Engineer: The target is a GIY-YIG domain-containing protein from Halomonadaceae: MALTTTTWYLYLLECRRGTYVGITNDLTKRYQAHRTGKGARYTRAHPPTALLGAQPFPDRATASQAEYRLKQRTPDQKRHWARQWPVEGWHPESE

The starting minibinder has 83 residues: SEEEERLRRRLRREILEIIRKRFSKRRMERRMEEIMRGFSLRDKRILAEVLVALYHEGKRSGDKRKMGVAIHAGNVWMRLPSQ

A model of the two together, with the target as the first chain:
């Protein structure tokens, strides 16, 4: 069944060093892009090891506003936020 | 699960009432706080999904009020105690 929604997610990645905050309309595709070095400069240097949490938003604009605010938080605050938004039932598409 | 689907239906009904009765922003915020009282993390995610679904319904039907209420109700989370 084709997905016709435009649900956007604010997400936090655990990386080999530090964390990475981002938004996407496709968590699996975006995670795999980060894992293969095609996602971002930071995650190419520090590959992701886990998706720590993701919060859904109805559109890109609301997700982007939340992204800006989350990026201003300390590492501990980001992890606290992620624990409030567990990604139950999600797993990266396996190789 | 059956319990999750029952909660989805209740939450959808609650939000649609806010839309139909044209709650003010303050009344909506108070109502959202009441609805969310005692929510588990799973309940919060279910509410988030309901709001996203209602927003998309509004977008498909051209119902700007439904879209606006769904967004504003979602913003209430940013002010609740988990912040």
């Amino acid at each position: 069944m084709a997905l016709t929604t435009t649900t956007w997610y604010l997400y936090l990645l655990e990386c080999r060093r530090g964390t990475y905050v981002g938004i996407t309309n496709d968590l699996t595709k975006r995670y795999q892009a980060h894992r293969t070095g095609k996602g971002a400069r930071y995650t190419r240097a520090h590959p992701p090891t886990a998706l720590l949490g993701a919060q859904p938003f109805p559109d890109r604009a609301t997700a982007s506003q939340a992204e800006y605010r989350l990026k201003q938080r300390t590492p501990d605050q980001k992890r606290h936020w992620a624990r409030q938004w567990p990604v139950e039932g999600w797993h990266p598409e396996s190789e | 699960s059956e319990e999750e689907e029952r909660l989805r239906r209740r939450l959808r009904r609650e939000i649609l009432e806010i839309i139909r009765k044209r709650f003010s922003k303050r009344r909506m915020e108070r109502r959202m706080e009441e609805i969310m009282r005692g929510f588990s993390l799973r309940d919060k995610r279910i509410l988030a999904e309901v709001l996203v679904a209602l927003y998309h319904e509004g977008k498909r039907s051209g119902d700007k009020r439904k879209m606006g209420v769904a967004i504003h109700a979602g913003n209430v989370w940013m002010r609740l105690p988990s912040q």

Where do they meet?

Analyst: Mostly along binder helix 3, which lies across the target's A54 to D59 strand and loop, its Q84 to P86 patch and its N-terminal threonines. All structures and binding outcomes here are computed, so experiments might show something different.

Engineer: Do R45F and H56Q make this a weaker binder?

Analyst: Yes, far weaker in the prediction. On helix 3, R45 hydrogen-bonds to the backbone of target A54 and P86, and H56 to that of target P58. Phenylalanine cannot replace arginine's bonds, but the variant has no reliable pose, and either mutation could be responsible. The start remains the parent sequence, the best so far.

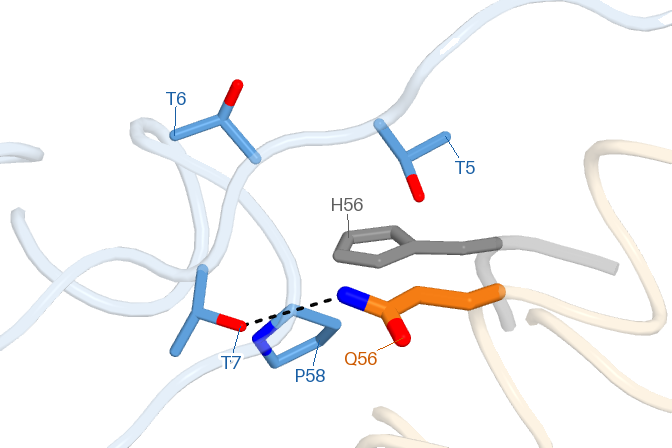
H56Q is shown with the old side chain gray, the new one orange, and target T5, T6, T7 and P58 blue. Throughout, dashed lines are the polar contacts of just the one model drawn; the text goes by what most predictions agree on, which may be fewer bonds.

Engineer: In which direction do L41S and K44W push binding?

Analyst: Steeply downward, as modelled. In the parent sequence, L41 rests against target Q84 and P86, while K44 grazes target Q84 and W85. Serine may give up nonpolar contact and tryptophan may crowd the patch, though the variant's placement is too uncertain to tell.

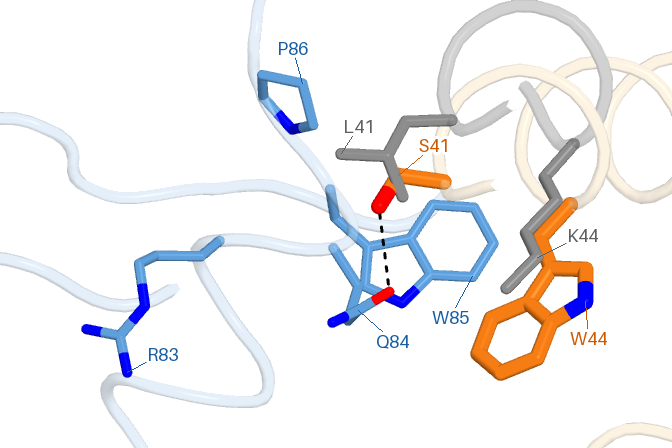
L41S and K44W appear with target R83, Q84, W85 and P86.

Engineer: Give a verdict on V76L with R79F: tighter, looser or the same?

Analyst: Tighter, by prediction. Neither original helix 4 residue contacts the target steadily, nor does L76, while F79 just brushes target A66 and R69. Such light contact explains little, although leucine generally suits a helix better than valine. Both mutations join the parent sequence.

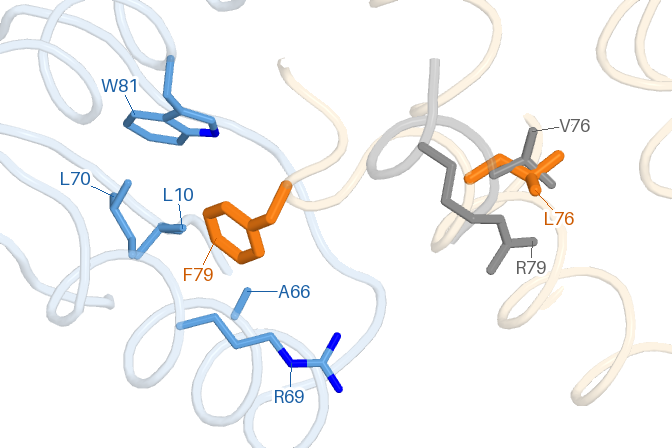
V76L and R79F appear with target A66, R69, L70 and W81, the old binder overlaid on the new pose.

Engineer: Do L41R and A48S weaken binding?

Analyst: Yes, the predicted loss is large. A48 on helix 3 nestles against target P56 and W85, and L41 against target Q84 and P86. Making both polar plausibly spoils that packing, but no dependable pose emerges to show it.

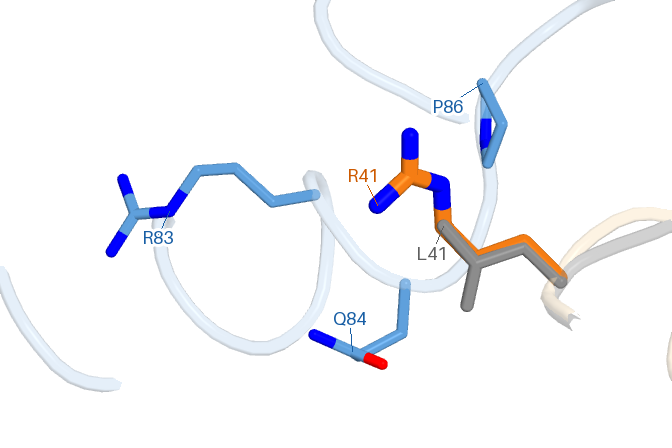
L41R is shown with target R83, Q84 and P86.

Engineer: Which way do L41Q and H56F move it?

Analyst: Far downward in the model, with no trustworthy placement. Glutamine puts a polar group where leucine meets target P86, and phenylalanine cannot make histidine's hydrogen bond to the target P58 backbone. Either could matter.

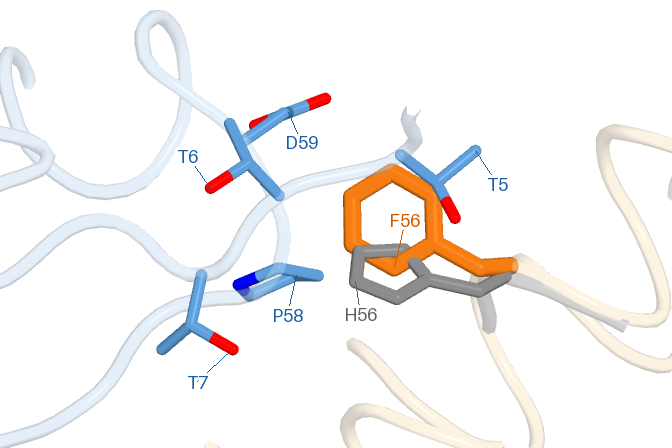
H56F, overlaid on the earlier pose, appears with target T5, T6, T7, P58 and D59.

Engineer: Is N75Q tighter, looser or the same?

Analyst: Looser, as computed. N75 on helix 4 has no steady partner, whereas the longer glutamine hydrogen-bonds to target Q65. That added bond leaves the decline unexplained, and the parent sequence stays unchanged.

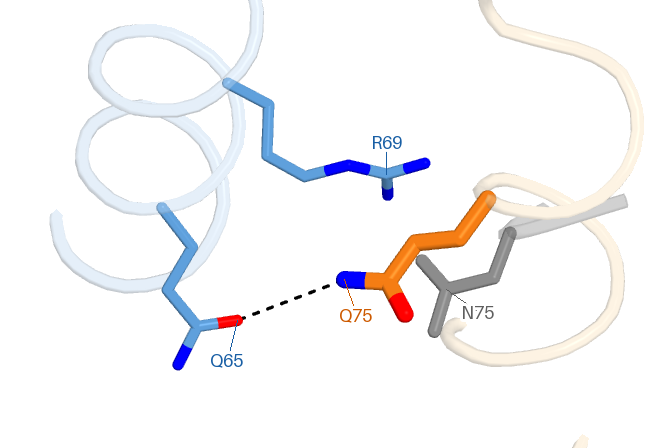
N75Q is shown with target Q65 and R69.

Engineer: Do R45V and H56F make a weaker binder?

Analyst: Yes, much weaker by prediction, and the pose is unresolved. Neither new side chain can hydrogen-bond, so losing the links to the target backbone at A54, P86 and P58 is a likely cause.

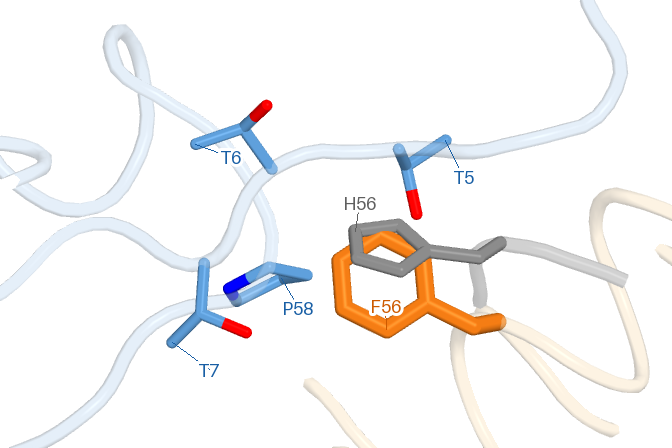
H56F appears with target T5, T6, T7 and P58.

Engineer: In which direction does W77M push binding?

Analyst: Strongly upward in the prediction. Both side chains lean from helix 4 onto target W85, but now the binder's G74 backbone hydrogen-bonds to target Q55 and F79 reaches target R73, while H56 leaves target T6. The slimmer, flexible methionine probably lets helix 4 settle more closely. W77M is carried forward.

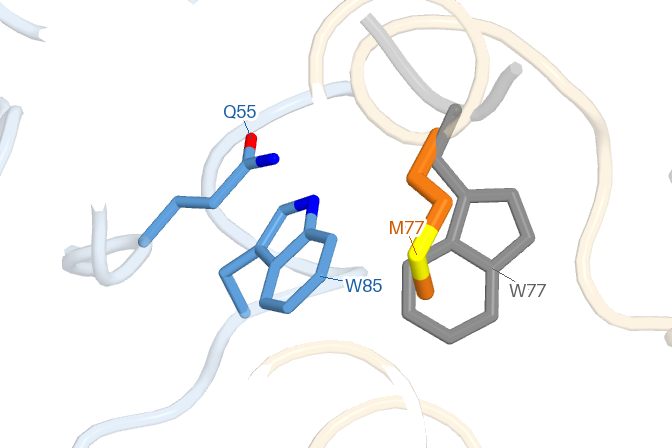
W77M is shown with target Q55 and W85.

Engineer: What is the verdict on I71A with N75Q?

Analyst: Tighter, as modelled. On helix 4, alanine only skims target T62, where isoleucine sits firmly. Q75 trades asparagine's faint touch on target F57 and R69 for hydrogen bonds to target R69 and the T62 backbone, plus packing against target Q65 and A66. Binder M78 also gains target R69 and L70. Since N75Q alone fares worse in its earlier round, I71A, the inherited W77M or both may make room for it. Both new mutations enter the parent sequence.

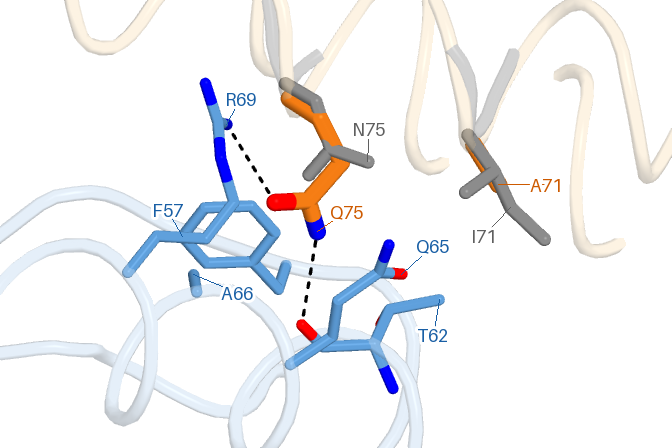
I71A and N75Q appear with target F57, T62, Q65, A66 and R69.

Engineer: Do L41P and H56R weaken binding?

Analyst: No, predicted binding is about unchanged. Proline keeps target P86 but loses Q84, and binder V52 slips off target P56. Arginine gives up histidine's packing against target P58, yet keeps that backbone bond and adds hydrogen bonds to target T7 and the T6 backbone. Gains may offset losses; neither mutation is kept.

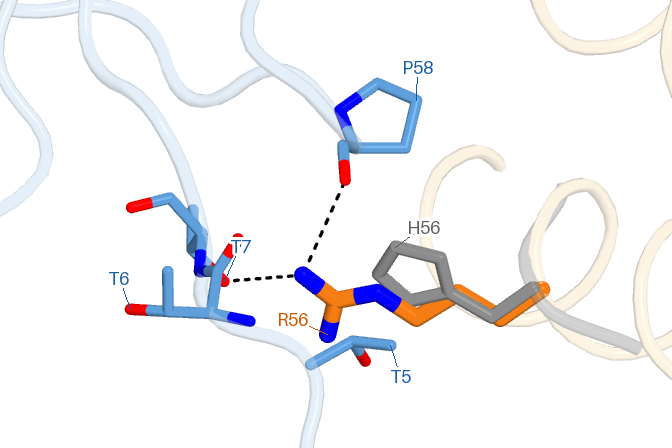
H56R is shown with target T5, T6, T7 and P58.

Engineer: Where do R45L and A48Q send binding?

Analyst: Downward, as computed. Leucine lies against target P56 but forfeits arginine's bonds to the target A54 and P86 backbone. Glutamine retains alanine's partners, adding target Q55 and a bond to the target P56 backbone, while V52 loses target P56. The missing arginine bonds or the extra bulk at 48 could be the cost.

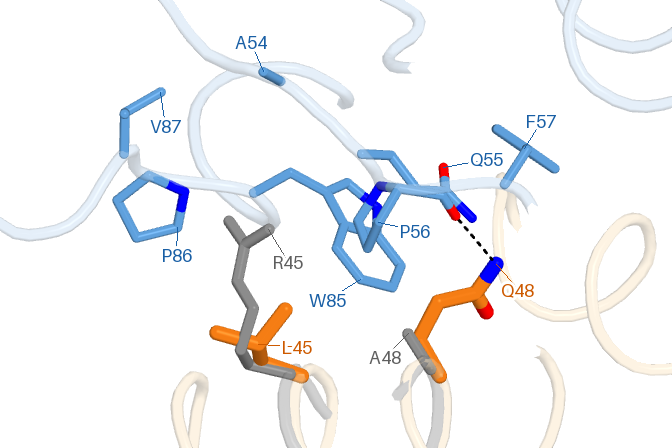
R45L and A48Q appear with target A54, Q55, P56, W85 and P86.

Engineer: Tighter, looser or the same for V52I with G74I?

Analyst: About the same in the model. I52 on helix 3 covers target P56, F57 and P58, just as valine does. I74 on helix 4 keeps its backbone bond to target Q55 and adds contact with target F57 and P58, while A48 loses target P56. The bulk seems tolerated, but the parent sequence stands.

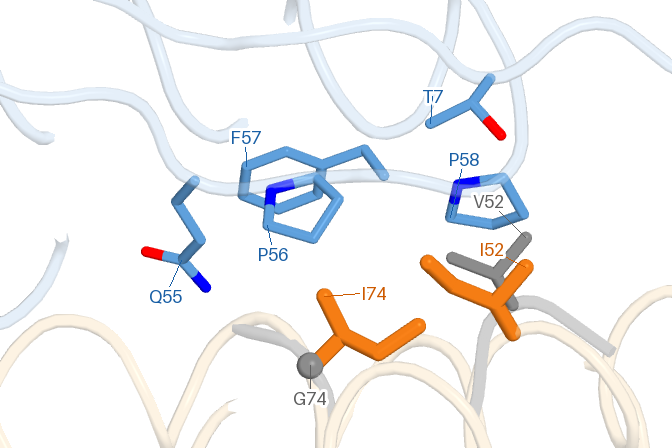
V52I and G74I appear with target T7, Q55, P56, F57 and P58.

Engineer: Do L41I and Y55R make a weaker binder?

Analyst: Yes, it is predicted to be weaker. Y55 on helix 3 lies against target P58, D59 and T62 and hydrogen-bonds to that aspartate. Arginine forms a salt bridge with target D59 but packs only against P58, and I41 loses target Q84. A charge pair may not replace the ring's broad surface.

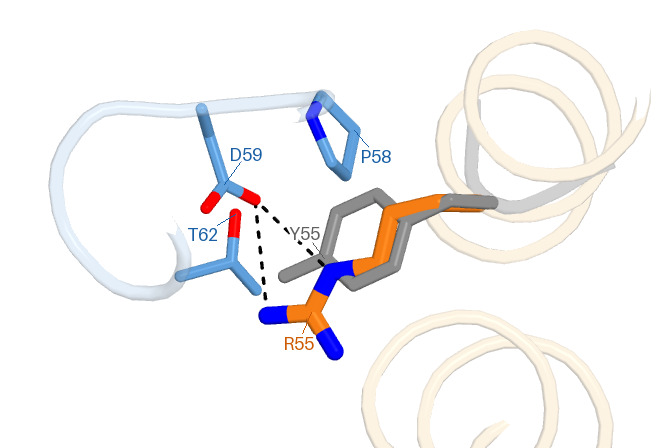
Y55R is shown with target P58, D59 and T62.

Engineer: Which way do V52I and H56R push binding?

Analyst: Nowhere much; the prediction stays put, as does the parent sequence. I52 retains valine's partners, and R56 again bonds to target T7 and the T6 and P58 backbone. Unlike phenylalanine, arginine donates hydrogen bonds, which may be why it can stand in for histidine.

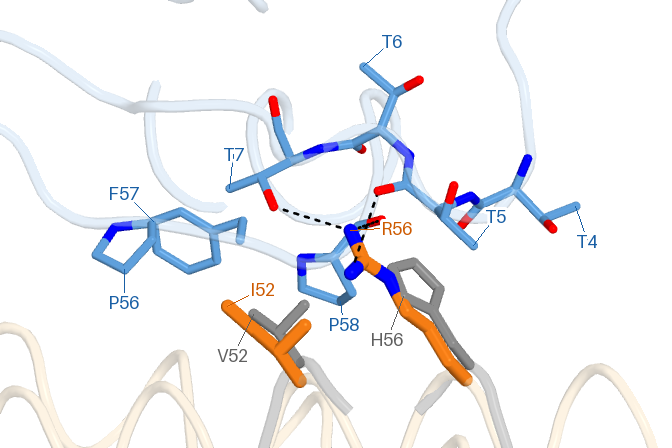
V52I and H56R appear with target T5, T6, T7, P56, F57 and P58.

Engineer: Give a verdict on A48W.

Analyst: Far looser, by prediction. Tryptophan keeps alanine's contacts and adds target Q55, F57 and a bond to the P56 backbone, with new polar links forming elsewhere. However, binder L41, K44 and V52 lose their packing against target P86, W85 and P56, respectively. The large ring probably wedges helix 3 out of its close fit.

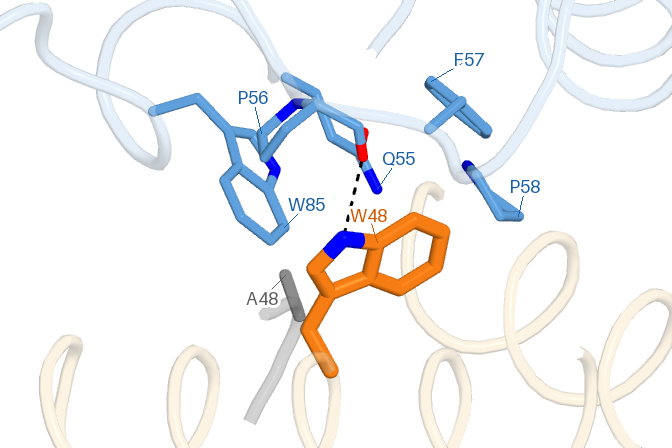
A48W is shown with target Q55, P56, F57, P58 and W85.

Engineer: Does L41I alone weaken binding?

Analyst: No, modelled binding is essentially unchanged, and the mutation is not kept. Isoleucine meets target Q84 and P86 as leucine does, though K44 loses target W85. This points to Y55R as the likelier liability in the round that pairs them.

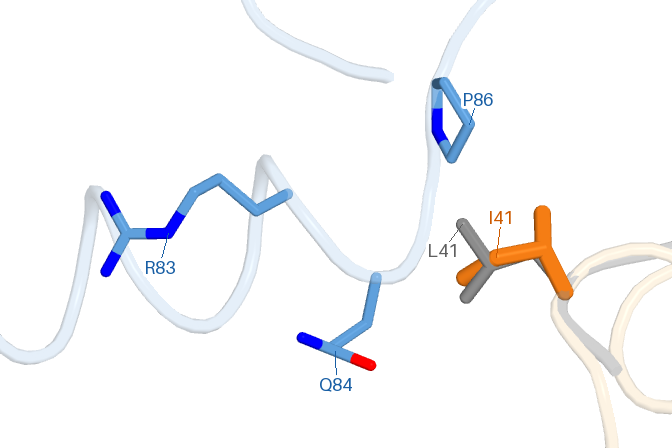
L41I appears with target R83, Q84 and P86.

Engineer: Which design is best overall?

Analyst: The one carrying I71A, N75Q, V76L, W77M and R79F, which has a confidently modelled interface and is predicted to bind far better than the start: SEEEERLRRRLRREILEIIRKRFSKRRMERRMEEIMRGFSLRDKRILAEVLVALYHEGKRSGDKRKMGVAAHAGQLMMFLPSQ

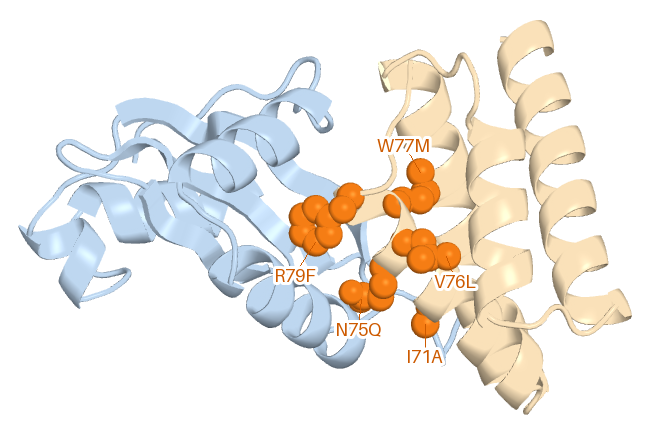
The final complex shows the target pale blue and the binder pale orange, with side chains that differ from the start as orange spheres.

Engineer: What does this target want from a binder?

Analyst: On helix 3, the predictions favor hydrogen-bond donors that reach the target backbone: arginine at 45 and histidine or arginine at 56. They also favor nonpolar side chains at 41 and 52 against the target's prolines, a small alanine at 48, and tyrosine at 55 beside target D59.

On helix 4, they favor methionine over tryptophan at 77, hydrophobic M78 and F79 against target R69 and L70, and glutamine at 75 in the company of A71 and M77.

They argue against bulk at binder position 48 and, on the evidence of paired mutations only, against polar residues at 41 or nonpolar ones at 45 and 56. An added hydrogen bond or salt bridge does not by itself mean tighter predicted binding; the surrounding side chains still have to fit.